Mutating an antibody Fv against the glycine--tRNA ligase beta subunit

The starting design was an antibody Fv modelled on a largely helical surface of the glycine--tRNA ligase beta subunit from Candidatus Pelagibacter sp. The target sequence may represent just one domain of that protein.

Target: MNNTTDPGLFINDYEKYLYTKILEIRKYFTSVNRDENYEKSLNILASSKKEIFDFFDNVIVNHEDESIKKNRLELLQMLCKTFDNYINFSSIESL

Starting design: VH: EVQLQQSGPELVQPGASVKISCKTSGYTFTQQVTHWVKQSHGKSLEWIGGILPLLGIISYKQSFKDKATLTVDKSSSTAYMELNSLTSEDSAVYYCATGKILYWGQGTLVTVSA VL: DILLTQSPAILSVSPGERVSFSCRASQSVGKYLHWFQQRINGSPRLLIEYTSNSVSGIPSRFSGSGSGTDFTLTINSVESEDIADYYCQQVDSIIRTFGSGTKLEIK

Computed backbone of the complex, before any changes:
């Protein structure tokens, strides 16, 4: 996947937390050595839900600075592509 | 201007279900978590859960995960909460609210009477 | 779940007095605590966000302070329109929780 998000433009810690979590998700779910450890998969998915909710509860994407706004939109695109390719949150609702 | 307009009061029998709507305007609906909160008479506010329309991600307080079902209609910017298997303990005012900008709907009174 | 304990349950003060509302969290929530006002028959209204940040449209007599586990909402000079219930809410956890509330009465 192409990643155009620039971490150097983050001005809010929740941007950093979300970005880091997305990279963790991609690494875990694209690894050829990914084990079938059910508990670890559940923990990653549950923590991902938290980081996503926290971002949208603490960050307004439509920032007045166009560079920051554009970077936040790129972060959202990165998130959405990760979900399309790797994650079904209905499977972790019970967490 | 941000507005959350909830559906009107409900009087229902035990065992029935009710679906409360929360029509929103004045912000980007898909990029905000819509939260639902219960307030029983004489009791504090209790968070039920939240839904992010962008990804369809839902989180519930454990005590509500078998009681409440959260959905959205993105095309109408409307959030919904369905409460099932109603009992008198479910009689309360229910609110929807936005996450970041913290606006609240006017509340929906649900009365469950025998 | 993070428990928020508000004390006292009822504050009764005269107009013009300074009043403080206490909220204590069962674990640190950093600065991630909000205060709400709810007048009779009304929806909650945000007064203070993130412990101490002012909110547009809220009178300057409302202020907040604290951190970690101990938080205070202060009304510098109470007015009759301030008769309401006051709630704290933590937003550090995905599972939001509210305090039990403090009722403000005006003598």
């Amino acid at each position: 996947m192409n990643n155009t998000t620039d971490p150097g433009l983050f001005i809010n810690d929740y941007e950093k937390y979300l970005y880091t979590k997305i990279l963790e998700i991609r690494k875990y779910f694209t690894s050829v050595n990914r084990d079938e450890n059910y508990e670890k998969s559940l923990n990653i998915l549950a923590s991902s839900k938290k980081e996503i909710f926290d971002f949208f509860d603490n960050v307004i994407v439509n920032h007045e600075d166009e560079s920051i706004k554009k970077n936040r939109l790129e972060l959202l695109q990165m998130l959405c592509k990760t979900f399309d390719n790797y994650i079904n949150f209905s499977s972790i609702e019970s967490l | 201007e941000v507005q959350l307009q909830q559906s009107g009061p409900e009087l229902v029998q035990p065992g029935a279900s009710v679906k409360i709507s929360c029509k929103t305007s004045g912000y980007t609906f898909t990029q905000q978590v819509t939260h639902w909160v219960k307030q029983s008479h004489g009791k504090s506010l209790e968070w039920i859960g939240g839904i992010l329309p962008l990804l369809g991600i839902i989180s519930y307080k454990q005590s509500f995960k078998d009681k409440a079902t959260l959905t959205v209609d993105k095309s109408s910017s409307t959030a919904y909460m369905e409460l099932n298997s109603l009992t008198s303990e479910d009689s309360a005012v229910y609110y929807c609210a936005t996450g970041k900008i913290l606006y609240w709907g006017q509340g929906t009174l649900v009365t469950v009477s025998a | 779940d993070i428990l928020l304990t508000q004390s006292p349950a009822i504050l009764s003060v005269s107009p013009g007095e300074r009043v403080s509302f206490s909220c204590r969290a069962s674990q640190s929530v950093g600065k991630y605590l909000h205060w709400f006002q709810q007048r009779i028959n009304g929806s909650p209204r945000l007064l203070i966000e993130y412990t101490s940040n002012s909110v547009s449209g809220i009178p300057s007599r409302f202020s907040g302070s604290g951190s970690g586990t101990d938080f205070t909402l202060t009304i510098n000079s109470v007015e009759s329109e301030d008769i309401a219930d006051y709630y704290c809410q933590q937003v550090d956890s995905i599972i939001r929780t509210f305090g039990s509330g403090t009722k403000l009465e005006i003598k």

Binder residues are marked HC (heavy chain) or LC (light chain), and unmarked residues belong to the target. Numbering runs sequentially along each chain rather than following an antibody scheme. All structures and effects described here are computed predictions, and none was tested experimentally.

In the starting model, HC Leu52, Leu54, Leu55 and Ile57 of CDR-H2 lay across a hydrophobic patch that included Ile52, Phe53, Phe56, Leu79, Cys80, Phe83 and Phe89. Beside it, LC Arg96 formed salt bridges with Asp54 and Asp57, HC His35 hydrogen-bonded to Asp57, and LC Tyr50 hydrogen-bonded to Asn58. LC Tyr32 rested against Tyr14. This design served as the first running best.

1. Engineered into the running best, HC p.Leu55Phe, HC p.Gly56Asn and LC p.Asp92Phe tightened predicted binding. HC Leu55 had touched Leu79, Cys80 and Phe83, whereas the phenylalanine reached Ile52, Phe56, Leu79 and Phe89. HC position 56 had no steady contact before or after. LC Asp92 had grazed Lys50 and Asp54, and its replacement made a backbone hydrogen bond to Lys50. Elsewhere, LC Lys31 gained a salt bridge with Asp13 and LC Tyr32 a hydrogen bond to Tyr17, while CDR-H2 lost further contacts with Cys80 and Phe83. Aromatic packing or removal of a negative charge near Asp54 may have helped, but no single mutation could be credited. The triple mutant became the running best.

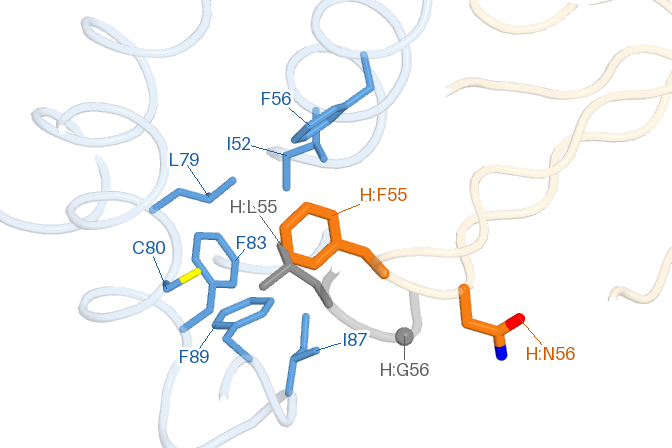
HC p.Leu55Phe and HC p.Gly56Asn near Ile52, Phe56, Leu79 and Phe89, with old side chains in gray, new ones in orange and target residues in blue. Dashes in these pictures mark polar contacts in a single prediction; a bond that most other predictions lack is treated as absent in the text.

2. LC p.Ile94Leu made predicted binding essentially no different. The CDR-L3 isoleucine had packed against Lys49 and Phe53. Leucine kept these contacts and added Lys50, while HC Ile57 lost touch with Phe53. Either isomer apparently covered the ring and the lysine stems adequately, and isoleucine stayed.

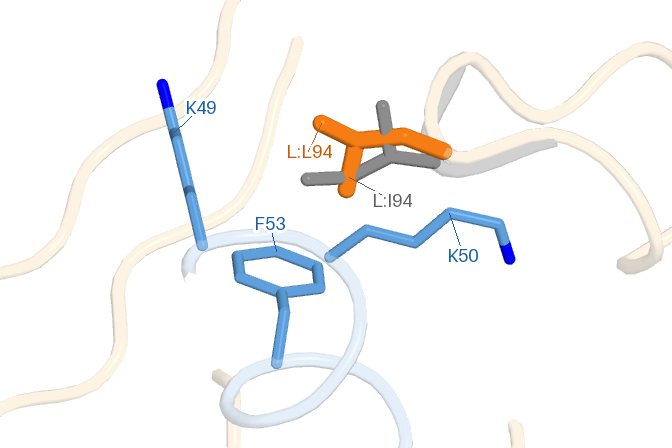
LC p.Ile94Leu beside Lys49, Lys50 and Phe53.

3. LC p.Arg96Ser was strongly unfavorable for predicted binding. The arginine had lain against Phe53 while pairing with Asp54 and Asp57, and without it the Fv could not be placed with confidence. Serine is short and uncharged, so it probably left the acidic pair without a partner. The mutant was discarded.

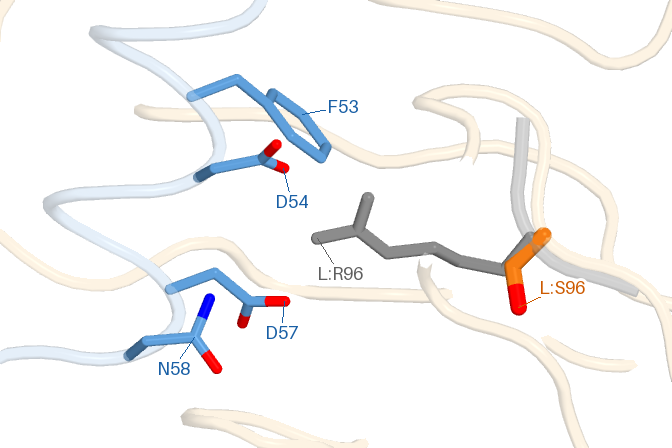
LC p.Arg96Ser, laid onto the earlier design's pose, with Phe53, Asp54 and Asp57.

4. Introduced together, HC p.Phe55Trp, LC p.Tyr32Gly and LC p.Ile94Leu roughly preserved predicted binding. Tryptophan kept Phe56 and Leu79 but exchanged Ile52 and Phe89 for Leu76 and Cys80, and LC Leu94 again added Lys50. Glycine gave up the tyrosine's contacts with Tyr14 and Tyr17, and the salt bridge from LC Lys31 disappeared. Meanwhile, HC Gln31 gained packing with Val61, HC Lys100 with Asp57, and LC Tyr50 with Asn58. Gains and losses may have cancelled, and the running best stood.

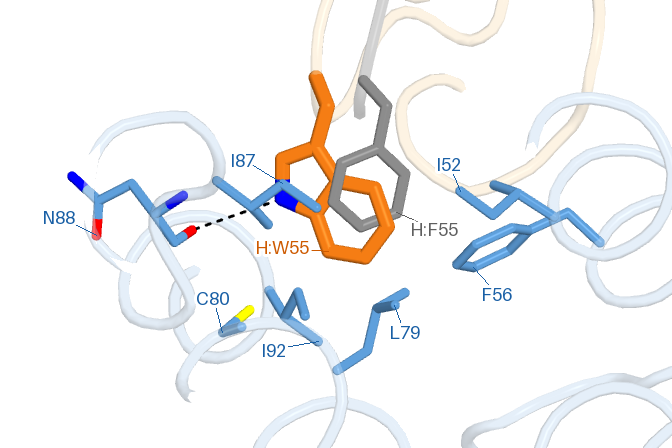
HC p.Phe55Trp among Ile52, Phe56, Leu79 and Cys80.

5. LC p.Arg96Tyr made predicted binding weaker. Tyrosine still packed against Phe53, and it both touched and hydrogen-bonded to Asp57, but the salt bridges were gone. This partial substitute fared better than serine, suggesting that the site rewarded both reach and positive charge. Arginine was retained.

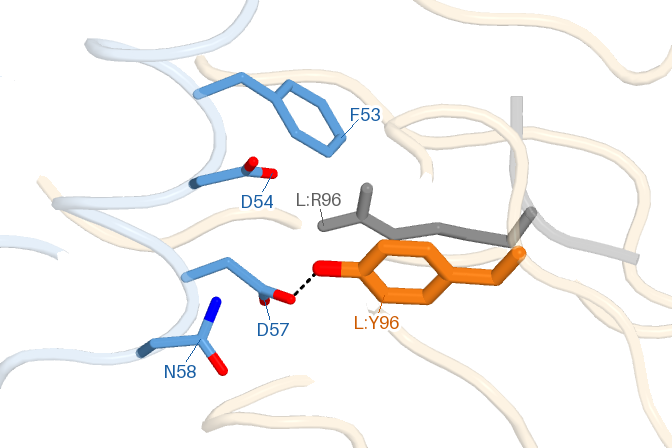
LC p.Arg96Tyr facing Phe53, Asp54 and Asp57.

6. HC p.Thr28His was about neutral for predicted binding. Neither threonine nor histidine at this CDR-H1 position made a steady contact with the target, so the larger side chain probably had little to gain or disturb. The mutation was not kept.

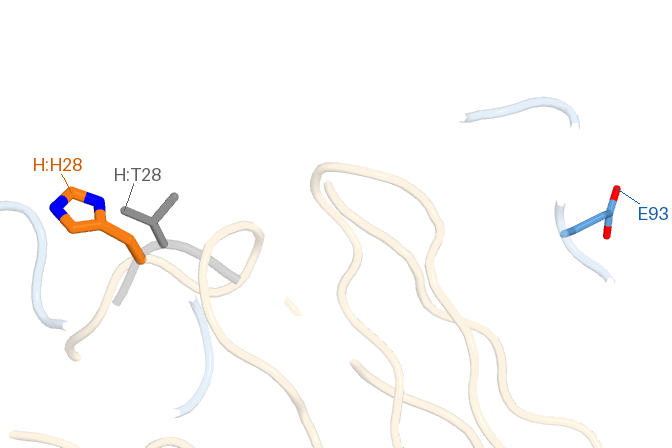
HC p.Thr28His, shown with Glu93.

7. Engineered into the running best, the HC p.Thr30Gly mutation loosened predicted binding. Neither residue touched the target steadily, but the neighboring HC Gln31 lost its packing against Phe56. Glycine allows more backbone freedom and may have unsettled CDR-H1, an example of how a residue outside the interface can matter. Threonine remained.

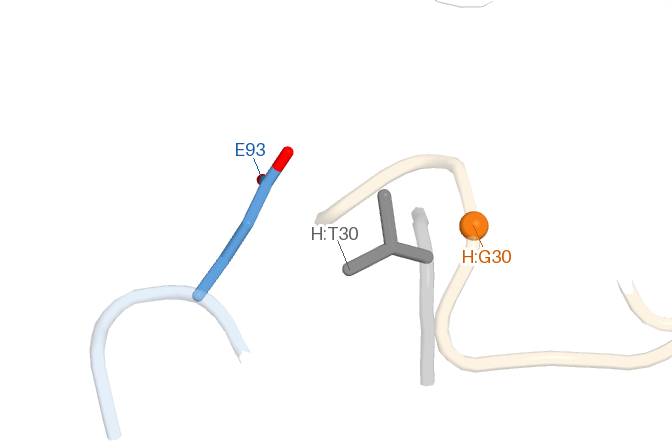
HC p.Thr30Gly, shown with Glu93.

8. HC p.Phe55Tyr made little difference to predicted binding. Tyrosine retained Ile52, Leu79 and Phe89 and traded Phe56 for Phe83, while HC Ile58 lost its backbone hydrogen bond to Lys49. The patch seemed to accept an aromatic ring with or without a hydroxyl. Phenylalanine was kept.

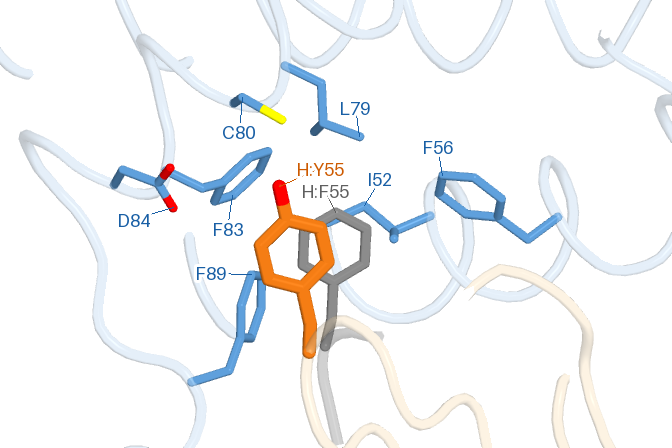
HC p.Phe55Tyr near Ile52, Phe56, Leu79, Phe83 and Phe89.

9. HC p.Gly99Phe was favorable for predicted binding. Both glycine and phenylalanine at this CDR-H3 position only brushed Asp57, so direct contacts did not explain the gain. The ring may instead have supported the shape of the short loop. This mutant became the running best.

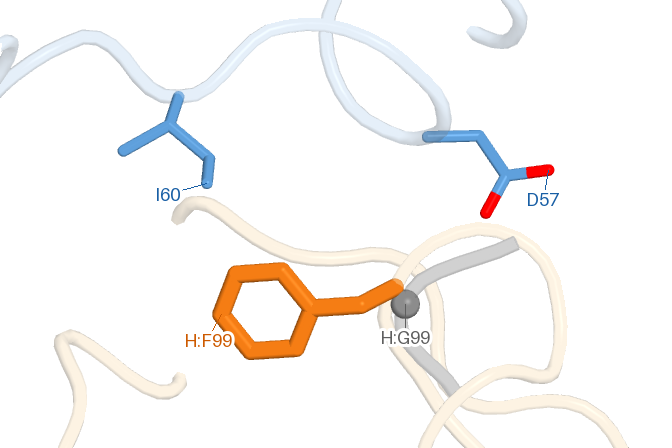
HC p.Gly99Phe near Asp57 and Ile60.

10. Added to the running best, HC p.Gln31Leu left predicted binding about where it was. Leucine kept the glutamine's contact with Phe56 and also reached Leu76, but HC Phe55 lost contact with Phe56. Hydrophobic packing appeared to shift rather than improve, and glutamine stayed.

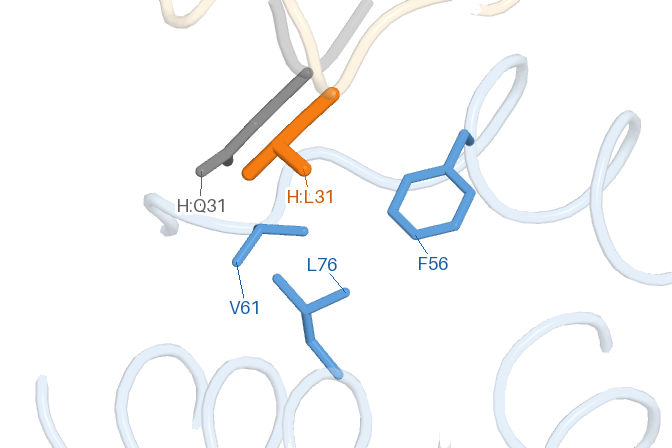
HC p.Gln31Leu near Phe56, Val61 and Leu76.

11. HC p.Phe99Leu made predicted binding weaker. Leucine packed against Ile60, whereas phenylalanine had only skimmed Asp57, so the contacts alone pointed the opposite way. The ring's contribution may have lain within the antibody itself. Phenylalanine was retained.

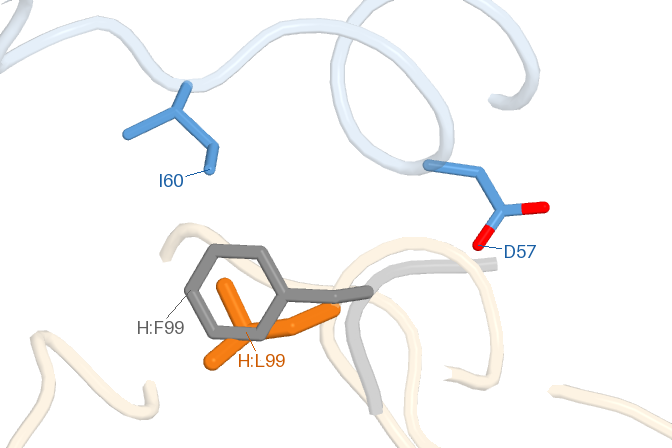
HC p.Phe99Leu beside Asp57 and Ile60.

12. The combination of HC p.Val33Tyr, HC p.Asn56Arg and HC p.Lys100Tyr was highly unfavorable for predicted binding, and no reliable binding mode emerged. HC Val33 had sat against Phe53 and Asp57, HC Lys100 against Asp57, and HC Asn56 just within reach of Glu93. Crowding at HC position 33 or loss of positive charge near Asp57 were plausible causes, but could not be separated. The mutant was rejected.

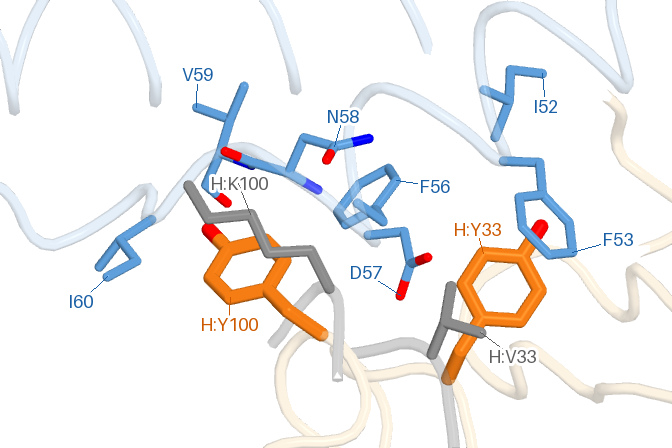
HC p.Lys100Tyr and HC p.Val33Tyr with Phe53, Phe56, Asp57 and Asn58.

13. Engineered into the running best, LC p.Tyr32Phe, LC p.Phe92Arg and LC p.Arg96Ile greatly loosened predicted binding and left the pose uncertain. The mutations removed the hydroxyl that had bonded to Tyr17, introduced a positive charge near Lys50, and took away the partner of Asp54 and Asp57. The earlier single substitutions of LC Arg96 made its loss the likeliest cause, although the others may have contributed. None was kept.

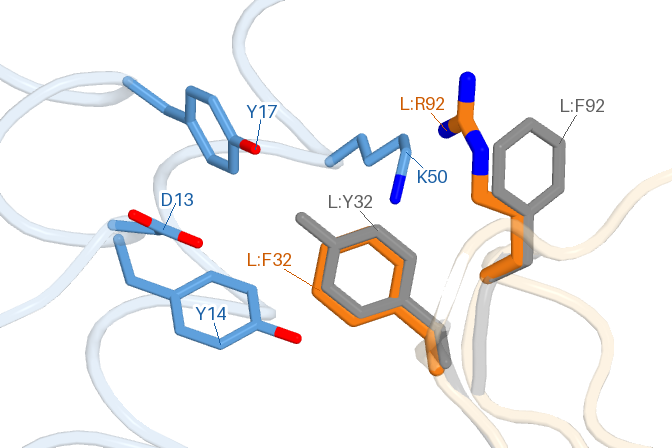
LC p.Tyr32Phe and LC p.Phe92Arg, laid onto the earlier design's pose, with Asp13, Tyr14, Tyr17 and Lys50.

14. Together, HC p.Val33Ile, HC p.Gly50Thr and HC p.Phe99Leu made predicted binding much weaker, with no dependable model of the complex. HC Val33 had packed against Phe53 and Asp57, HC Gly50 had grazed Phe53, and HC Phe99 had grazed Asp57. The leucine alone had been less damaging, so extra bulk at one or both of the other positions may have crowded Phe53. The running best was unchanged.

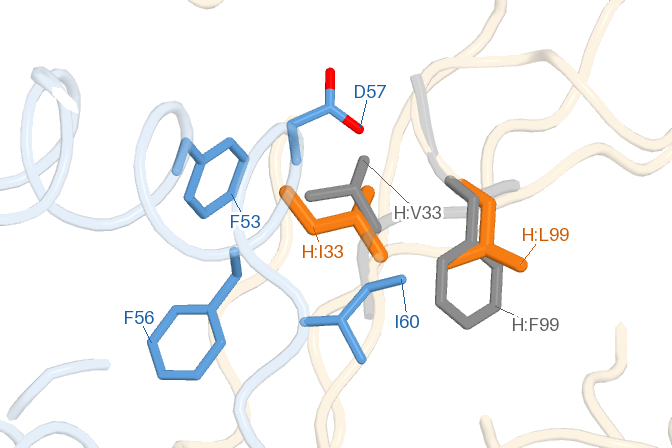
HC p.Val33Ile and HC p.Phe99Leu near Phe53, Phe56, Asp57 and Ile60.

15. HC p.Phe55Ile was unfavorable for predicted binding. Isoleucine kept Ile52, Leu79 and Phe89 and swapped Phe56 for Phe83, and LC Lys31 lost its salt bridge with Asp13. Tyrosine had touched the same residues without penalty, which suggested that a broad ring filled this patch better than a smaller, branched side chain. Phenylalanine stayed.

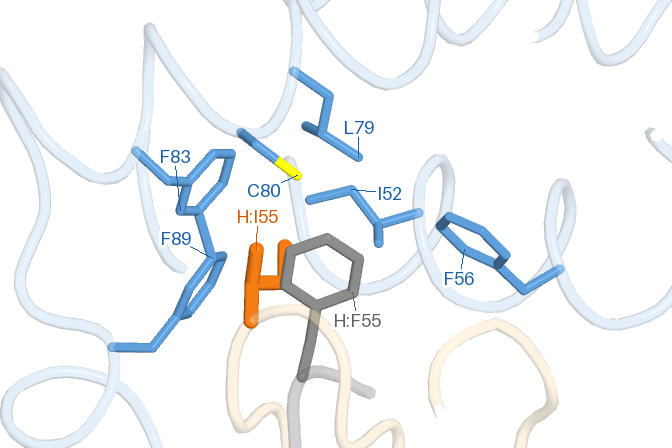
HC p.Phe55Ile among Ile52, Phe56, Leu79, Phe83 and Phe89.

16. Placed in the running best, the LC p.Phe92Gln mutation largely preserved predicted binding. The hydrogen bond to Lys50 survived, as might be expected of a bond made through the backbone. The aromatic ring therefore seemed dispensable here, but the mutation offered no advantage and was not adopted.

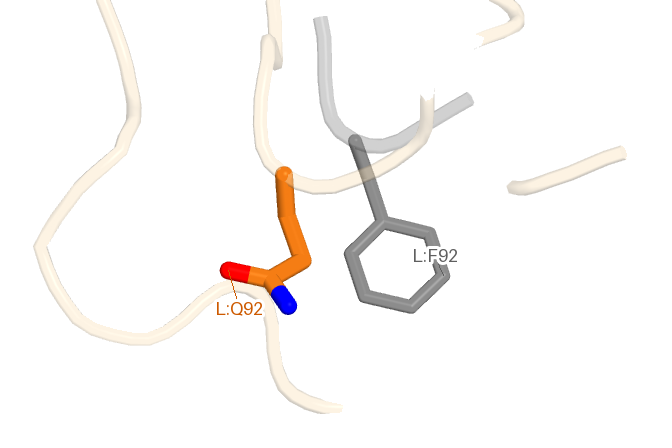
LC p.Phe92Gln, with no target residue close enough to be drawn.

17. HC p.Gln31Leu, HC p.Phe99Ile and LC p.Ile94Leu together made predicted binding scarcely different. HC Leu31 added Leu76, HC Ile99 packed against Ile60 instead of brushing Asp57, and LC Leu94 kept Lys49 and Phe53 but lost Lys50. HC Gln32 gained a hydrogen bond to the Val59 backbone and HC Val33 reached Phe56, while HC Ile57 lost Phe53. A ring at HC position 99 was thus not essential in this setting, perhaps because other changes compensated. The mutant was not carried forward.

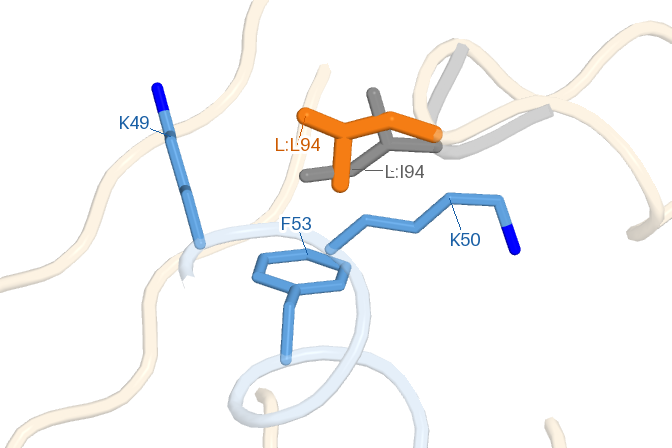
LC p.Ile94Leu with Lys49, Lys50 and Phe53.

18. LC p.Val91Ile was favorable for predicted binding. Valine at this CDR-L3 position had made no steady contact, whereas the slightly longer isoleucine just reached Tyr14 and Asn58. It may have filled a small gap, though such light contacts were only a partial explanation. This mutant became the running best.

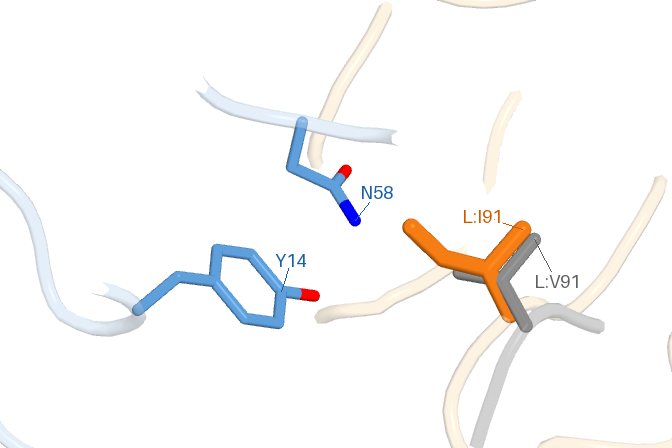
LC p.Val91Ile near Tyr14 and Asn58.

The best design overall carried HC p.Leu55Phe, HC p.Gly56Asn, HC p.Gly99Phe, LC p.Val91Ile and LC p.Asp92Phe. It was predicted to bind far better than the starting design, with moderate confidence in the modelled interface.

Final design: VH: EVQLQQSGPELVQPGASVKISCKTSGYTFTQQVTHWVKQSHGKSLEWIGGILPLFNIISYKQSFKDKATLTVDKSSSTAYMELNSLTSEDSAVYYCATFKILYWGQGTLVTVSA VL: DILLTQSPAILSVSPGERVSFSCRASQSVGKYLHWFQQRINGSPRLLIEYTSNSVSGIPSRFSGSGSGTDFTLTINSVESEDIADYYCQQIFSIIRTFGSGTKLEIK

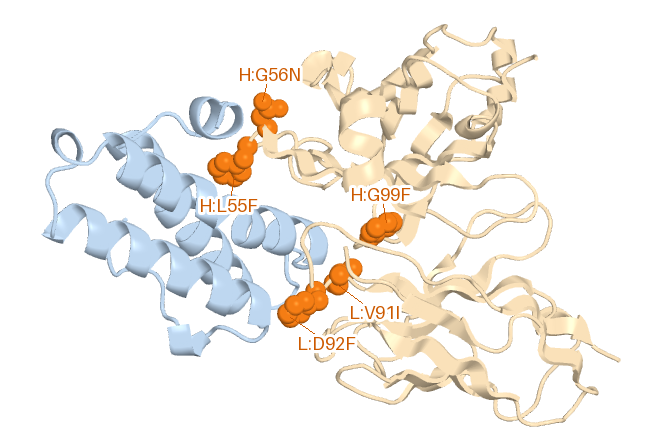
The whole final complex, with the target in pale blue, the binder in pale orange and the side chains that differ from the start as orange spheres.

Against this target, the predictions favored a positive charge at the acidic pair and hydrophobic cover beside it. The clearest preference was for arginine at LC position 96, pairing with Asp54 and Asp57, while HC His35 and HC Lys100 also engaged Asp57. The patch around Ile52, Phe56, Leu79 and Phe89 favored phenylalanine or tyrosine at HC position 55, flanked by the aliphatic HC Leu52, Leu54 and Ile57. LC position 94 accepted isoleucine or leucine against Lys49 and Phe53.

At the margins, the models favored phenylalanine at HC position 99 and isoleucine at LC position 91, although both hardly touched the target. LC Lys31, Tyr32 and Tyr50 supplied polar contacts to Asp13, Tyr17 and Asn58, while LC position 92 bonded through its backbone and accepted phenylalanine or glutamine. The predictions argued against replacing LC Arg96 and against glycine at HC position 30, isoleucine at HC position 55 or leucine at HC position 99. More tentatively, since these changes were tried only in combination, they favored keeping HC Val33 and HC Gly50 small next to Phe53.